# Designing a minibinder for an Azospirillum PepSY domain

Arginines are awkward neighbors: their tips are positively charged, while their long stems behave more like hydrocarbon. This site, on a PepSY domain-containing protein from Azospirillum, set several of them on a helix beside a methionine and a loop with exposed backbone. A binder had to accommodate charge, nonpolar surface and hydrogen bonding in one small area.

Target sequence: MFGTVLPAAAQSPATQAAPAQSTPALPLFDPANPPRIDAGPLAPGATAFTEAQARRWLMRAGMSNITDLMLGEDGIWRGQAERQGNLFPVSLDRNGDIATH

Starting binder, 90 residues: SKLRRLKRKLKRLAKRLKKRFKKRFKKRFPGYIKQFDKAFDKFVKRNEKDLLVILEDKEKELGDDDDAILAELAEYSWQAFVNNFKSLIN

Predicted starting complex, target first:
Amino acid sequence: MFGTVLPAAAQSPATQAAPAQSTPALPLFDPANPPRIDAGPLAPGATAFTEAQARRWLMRAGMSNITDLMLGEDGIWRGQAERQGNLFPVSLDRNGDIATH
Amino acid sequence: SKLRRLKRKLKRLAKRLKKRFKKRFKKRFPGYIKQFDKAFDKFVKRNEKDLLVILEDKEKELGDDDDAILAELAEYSWQAFVNNFKSLIN
């Protein structure tokens, strides 16, 4: 039995060879379309937001005093923030949608 | 320390940010202009951690270009300021 060695290539479950095209694109902030807050269920999945970018996005959405911001295994950033003087748990998904709790 | 350096830089940039915000604020909220300085100073103090994280990230991206960094800080913090300033003057 020869040569039927499977080329190693077979293995990559890498899953998607990843349309490695660059990372998922960060959502673009548009002043005419501000970030959506509490518009519906958040979308889990890989996110392009780093911590600094998540803070910037939340501040662009009008949040302040952002604390305890941590990235979950589901790709959703979670922490606390203030809006209009009230402190709330907040979450940010890969699309830039924000949920307050 | 790096944190002390960033705090000094933020204090310097915040003076410039204050001037930019005051121009814009006067047009949008003229009835609150007398309270602007107090509200802005409290905003910077209350959001120091957020502003420092953003400043450090932008220094990595933009280098020592204070004008570019200031423009980014202004872009990211304006809405947070206007949504929260009334709670800072009460």

Binder helices 2 and 3 faced the site. Each step edited the baseline, meaning the best design up to that point, and was compared with it. All structures and effects described here came from a structure prediction model, and real binding may differ.

## Helix 3 and the target's arginines

Step 1 made the edit Y76D in helix 3. The tyrosine had rested against target R56 and R60, with a hydrogen bond between its backbone and that of R60. Predicted binding was much stronger, and this became the baseline. D76 kept the backbone bond and formed salt bridges to both arginines, while binder E72 also paired with R56. Binder D57 and E75 lost their salt bridges, but an acid placed close to both positive charges probably repaid that cost.

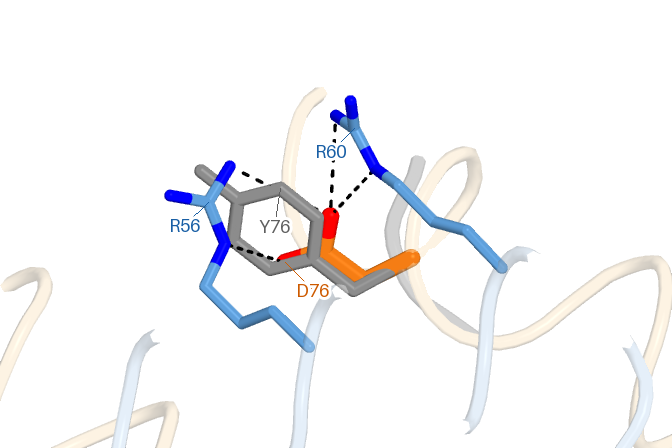
Y76D beside target R56 and R60, with the old side chain in gray, the new one in orange and target residues in blue. Each close-up shows one of several predicted models, with close polar atoms joined by dashes; the description keeps to bonds found in a majority of the models.

Step 2 combined D57N, E75D and Q79L. The old residues had, respectively, touched target A52, grazed R60 and lain against G62. The set was computed to be strongly unfavorable. N57 stayed on A52, D75 met target P31, and L79 spread over P34, A61 and G62. Binder A80, however, lost its contact and backbone hydrogen bond with target M59, so the new contacts may have come at the price of a poorer seat for helix 3.

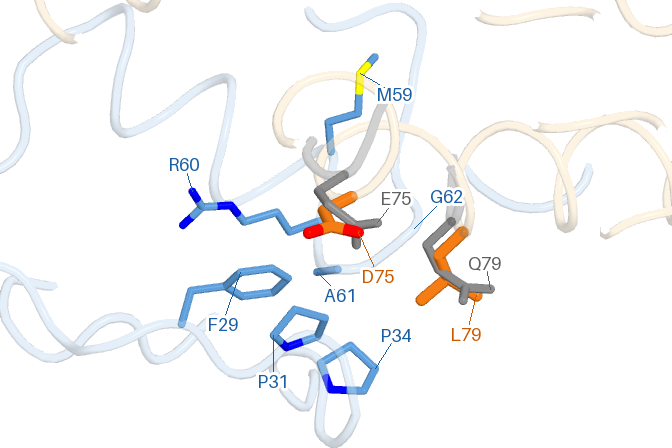
Q79L and E75D near target P31, P34, R60, A61 and G62.

In step 3, Q79M alone replaced the glutamine lying against target G62. The edit was predicted to be harmless but no real help, and the baseline stood. Methionine only brushed target M59, R60 and G62, apparently finding no pocket to reward a greasier side chain.

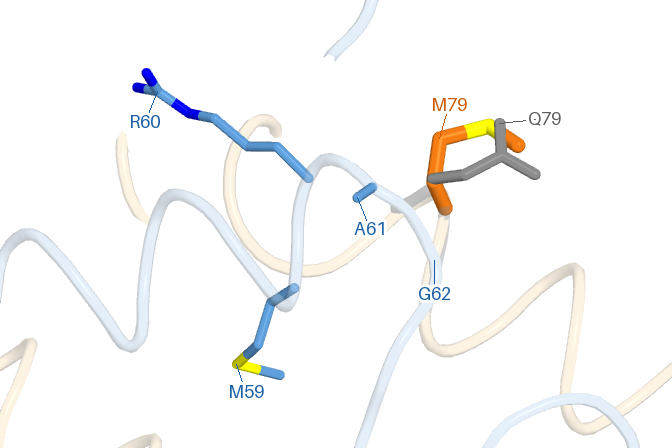
Q79M alongside target M59, R60, A61 and G62.

Step 4 tried D76N on the aspartate that bridged target R56 and R60. This was expected to reduce affinity sharply. Asparagine touched both arginines and hydrogen-bonded to R60, but the salt bridges were gone, including the one from binder E72, and binder A80 let go of target M59. The two side chains are nearly the same size, which pointed to charge as the likely cause.

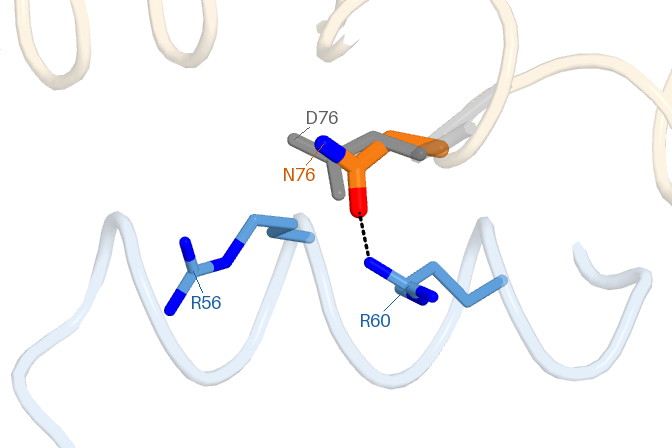
D76N with target R56 and R60.

## Along the face of the target helix

Step 5 brought together L51R, I54V and S87L. L51 had grazed target M59, I54 had leaned on R56, and S87 had touched Q84. Predicted binding was far weaker. R51 found no lasting partner, V54 touched R56 and M59, and L87 stayed on Q84, while binder A80 lost its packing against M59. Extra positive charge near this basic helix may have contributed, though the edits were not separated.

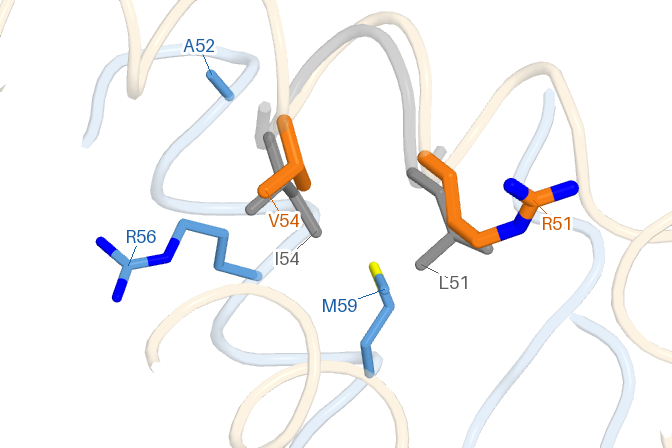
I54V and L51R facing target A52, R56 and M59.

Step 6 paired L51F and V53I with D76Y. L51 had skimmed target M59, V53 had sat against A52 and R55, and D76 had held R56 and R60. Together the edits were computed to be about neutral, so none was kept. F51 and I53 made the same contacts as their predecessors. Y76 lay against both arginines without salt bridges, and binder D57 took over from E72 in pairing with R56. Given step 1, the larger helix 2 residues may have offset the missing aspartate, but the contacts did not clearly explain the tie.

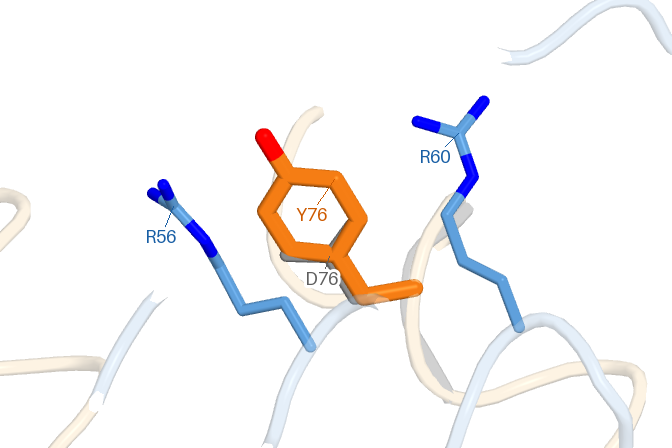
D76Y against target R56 and R60.

The edits in step 7 were D57F, E72R and S87D. D57 had touched target A52, E72 had formed a salt bridge with R56, and S87 had met Q84. The combination was expected to hurt considerably. F57 covered A52 and Q53, and R72 had no stable partner. D87 hydrogen-bonded to the backbone of target G85 but sat close to the acidic E82. Losing an ion pair and bringing like charges together were both plausible causes.

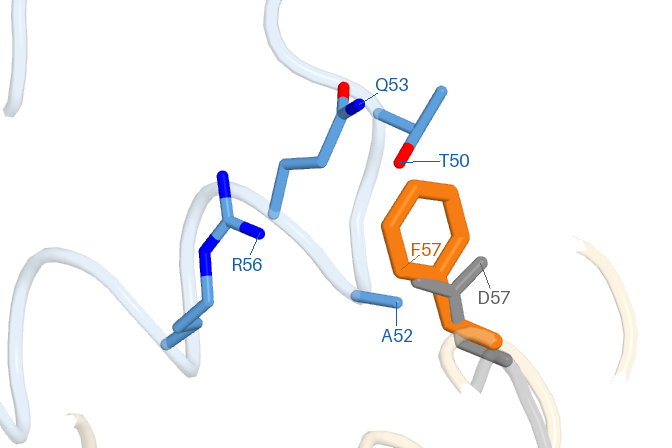
D57F near target T50, A52, Q53 and R56.

## Around target M59 and the adjoining loop

Step 8 tested A80F. The alanine had nestled against target M59 and G62, sharing a backbone hydrogen bond with M59. The edit was predicted to be very harmful, and the model could no longer place the binder reliably. The chains approached closely here, so a phenyl ring probably had no room.

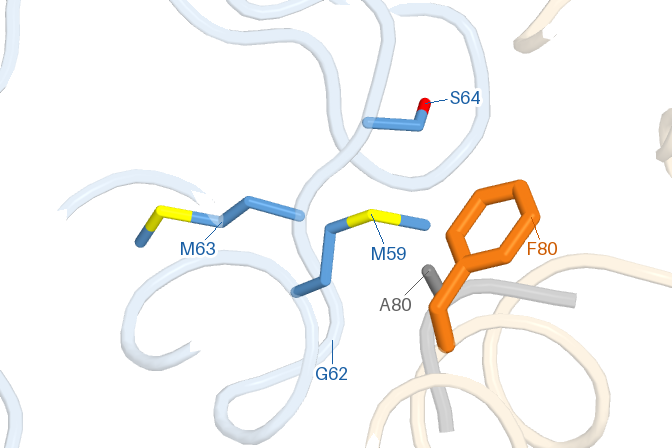
A80F beside target M59, G62, M63 and S64.

Step 9 changed helix 3 with D76W, S77Y and Q79T. D76 had paired with target R56 and R60, S77 had lightly touched M59, and Q79 had rested on G62. Predicted binding was much weaker, with no dependable arrangement of the complex. New contacts could not be read, but lost charge and added aromatic bulk were reasonable suspects.

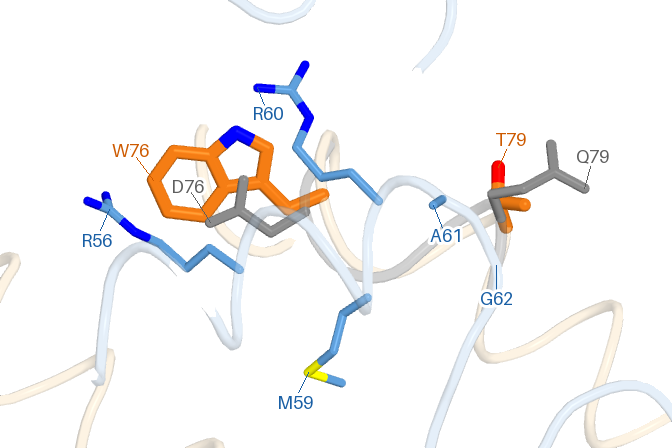
D76W and Q79T with target R56, M59, R60, A61 and G62.

In step 10 the edits were F43L, K58S and N84P. F43 had grazed target M59 and S64, K58 had lain against the like-charged R56, and N84 had hydrogen-bonded to S64. This set was computed to be highly unfavorable. L43 and P84 made no persistent contact, and S58 scarcely reached R56. Binder Q79 and N83 slipped off target G62, and A80 lost its backbone bond. Proline may have distorted helix 3, outweighing any relief from removing the lysine.

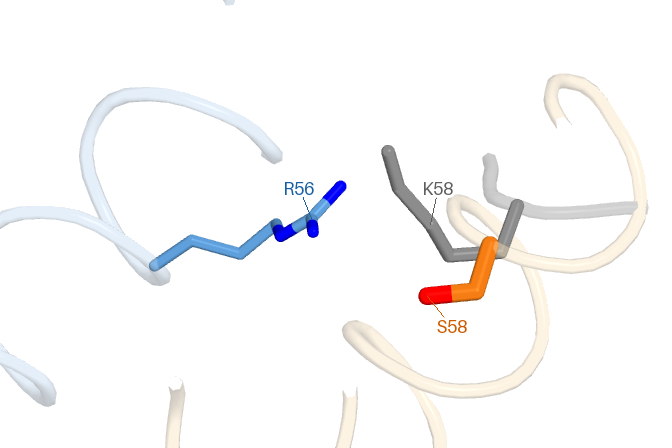
K58S next to target R56.

Step 11 introduced R46E, D50R and N83H. R46 had formed a salt bridge with target E82, and N83 had bonded to the backbone of G62. D50 had paired with target R55, touched M59 and I66, and hydrogen-bonded to the backbone of N65 and I66. The edits were expected to reduce affinity greatly, and the binder's position became uncertain. Both charge reversals would turn attraction into repulsion, a likely explanation, although neither was tested alone.

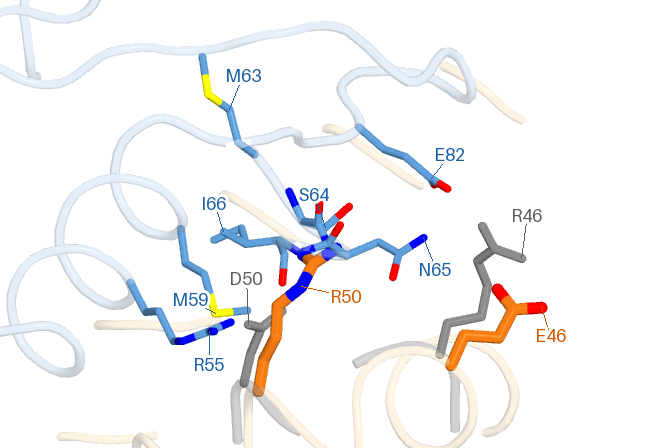
D50R and R46E, superimposed on the baseline pose, near target R55, N65, I66 and E82.

Step 12 made the single edit N84I, replacing the asparagine that hydrogen-bonded to target S64. It was expected to enhance affinity and was carried forward. Isoleucine itself only brushed S64, but binder N47 now hydrogen-bonded to that serine and lay against both it and M59. Binder A80 lost its backbone bond. The benefit may have been indirect, with S64 freed for N47, or may have reflected isoleucine's somewhat better fit to a helix.

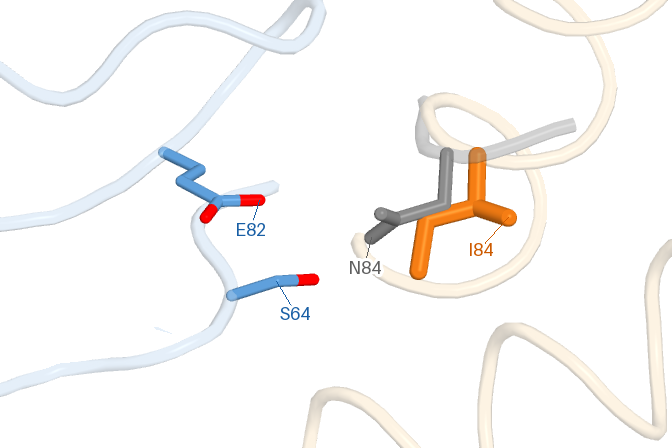
N84I near target S64 and E82.

## The arginine patch and the loop backbone

Step 13 applied D76N to the baseline carrying I84. Here the aspartate had a salt bridge to target R56 and a backbone hydrogen bond with R60. Predicted binding was far weaker. N76 retained the backbone bond and added a hydrogen bond to R60, yet neither it nor binder E72 formed an ion pair with R56. As in step 4, an amide seemed a poor substitute for the carboxylate.

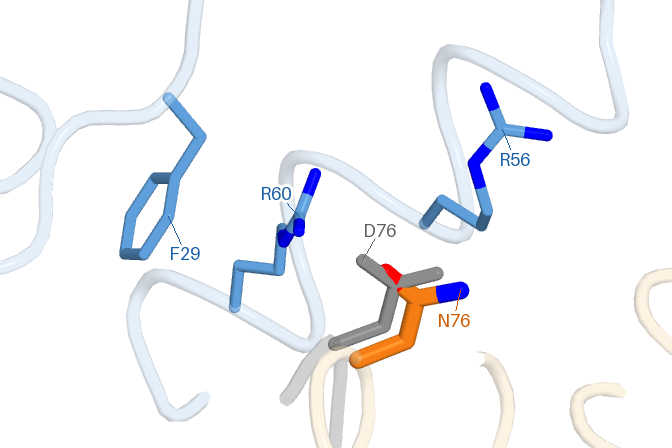
D76N among target F29, R56 and R60.

Step 14 shortened a helix 2 residue with N47S. The asparagine had touched target M59 and hydrogen-bonded to S64 and the backbone of N65. The edit was predicted to be harmful. Serine made only glancing contact with M59 and S64, probably being too short to keep those bonds. A new backbone bond between binder R46 and target N65 did not make up the difference.

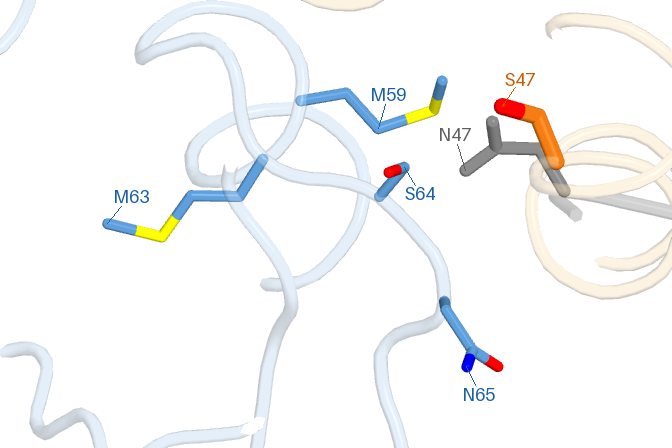
N47S beside target M59, M63, S64 and N65.

Step 15 combined R46Y, N47R and D76E. R46 had paired with target E82, N47 had bonded to S64 and N65, and D76 had engaged R56 and R60. The trio was expected to hurt badly, and no trustworthy binding geometry emerged. Disrupting adjacent polar anchors on helix 2 could have been enough, so the result said little about glutamate at 76 by itself.

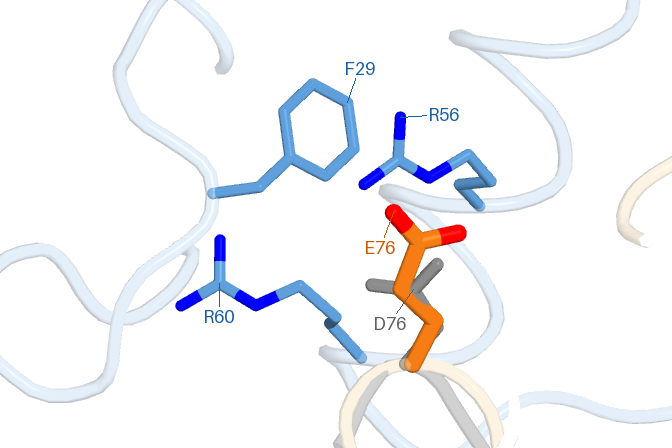
D76E, superimposed on the baseline pose, with target F29, R56 and R60.

Step 16 made the edits L62F, E72Q and Q79E. Binder L62 had no regular target contact, E72 had a salt bridge to target R56, and Q79 had rested on G62. The set was computed to be favorable and became the baseline. F62 stayed clear of the target, Q72 hydrogen-bonded to R56, and E79 brushed M59, R60 and G62. Binder S77 settled against M59, A80 regained its backbone bond there, and R46 gained one with target N65. An acid near R60 or a better-seated helix 3 might have helped, but no edit could be credited individually.

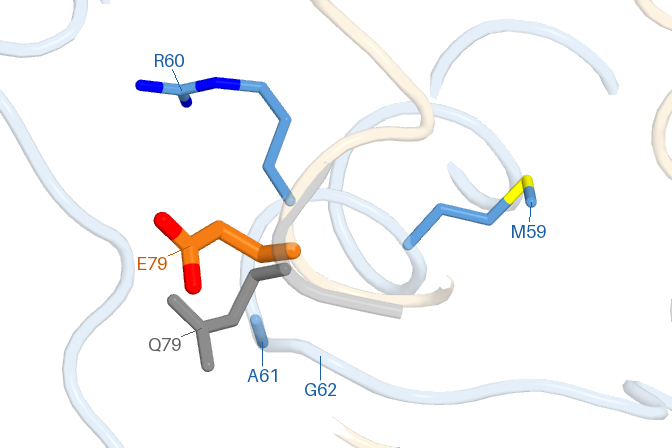
Q79E alongside target M59, R60, A61 and G62.

## The assembled interface

The best design came from step 16 and carried L62F, E72Q, Y76D, Q79E and N84I. Its interface was modelled with confidence, and its predicted binding was much stronger than that of the starting binder.

Final sequence: SKLRRLKRKLKRLAKRLKKRFKKRFKKRFPGYIKQFDKAFDKFVKRNEKDLLVILEDKEKEFGDDDDAILAQLAEDSWEAFVNIFKSLIN

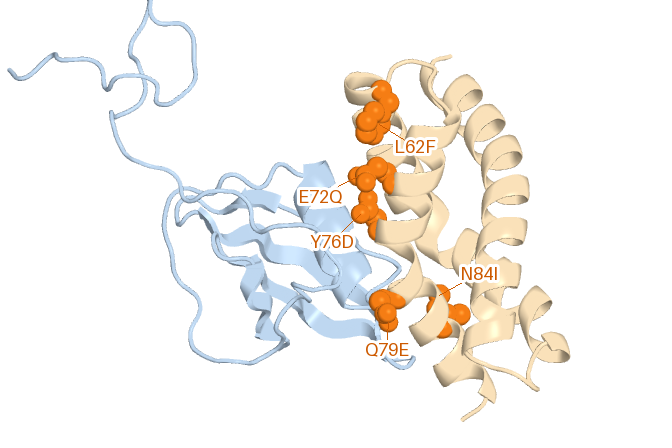
The whole final complex, with the target in pale blue, the binder in pale orange and side chains that differ from the start as orange spheres.

## What the target wants from a binder

The clearest preferences in the predictions were for aspartate at binder position 76, facing target R56 and R60, and a small residue at 80, where alanine sat tightly against target M59. They also favored asparagine over serine at 47, to reach target S64 and the N65 backbone, and isoleucine over asparagine at 84.

On less direct evidence, the predictions favored keeping binder R46 opposite target E82, and binder D50 opposite target R55 and the I66 backbone. Nonpolar residues at binder 53 and 54 covered the target helix. Position 79 tolerated methionine, and glutamate there accompanied glutamine at 72 in the best design.

The predictions argued against asparagine at binder 76 and a bulky ring at 80. Judging from combined edits, they also disfavored reversing the paired charges, adding arginines opposite the target's basic helix, and putting proline in helix 3.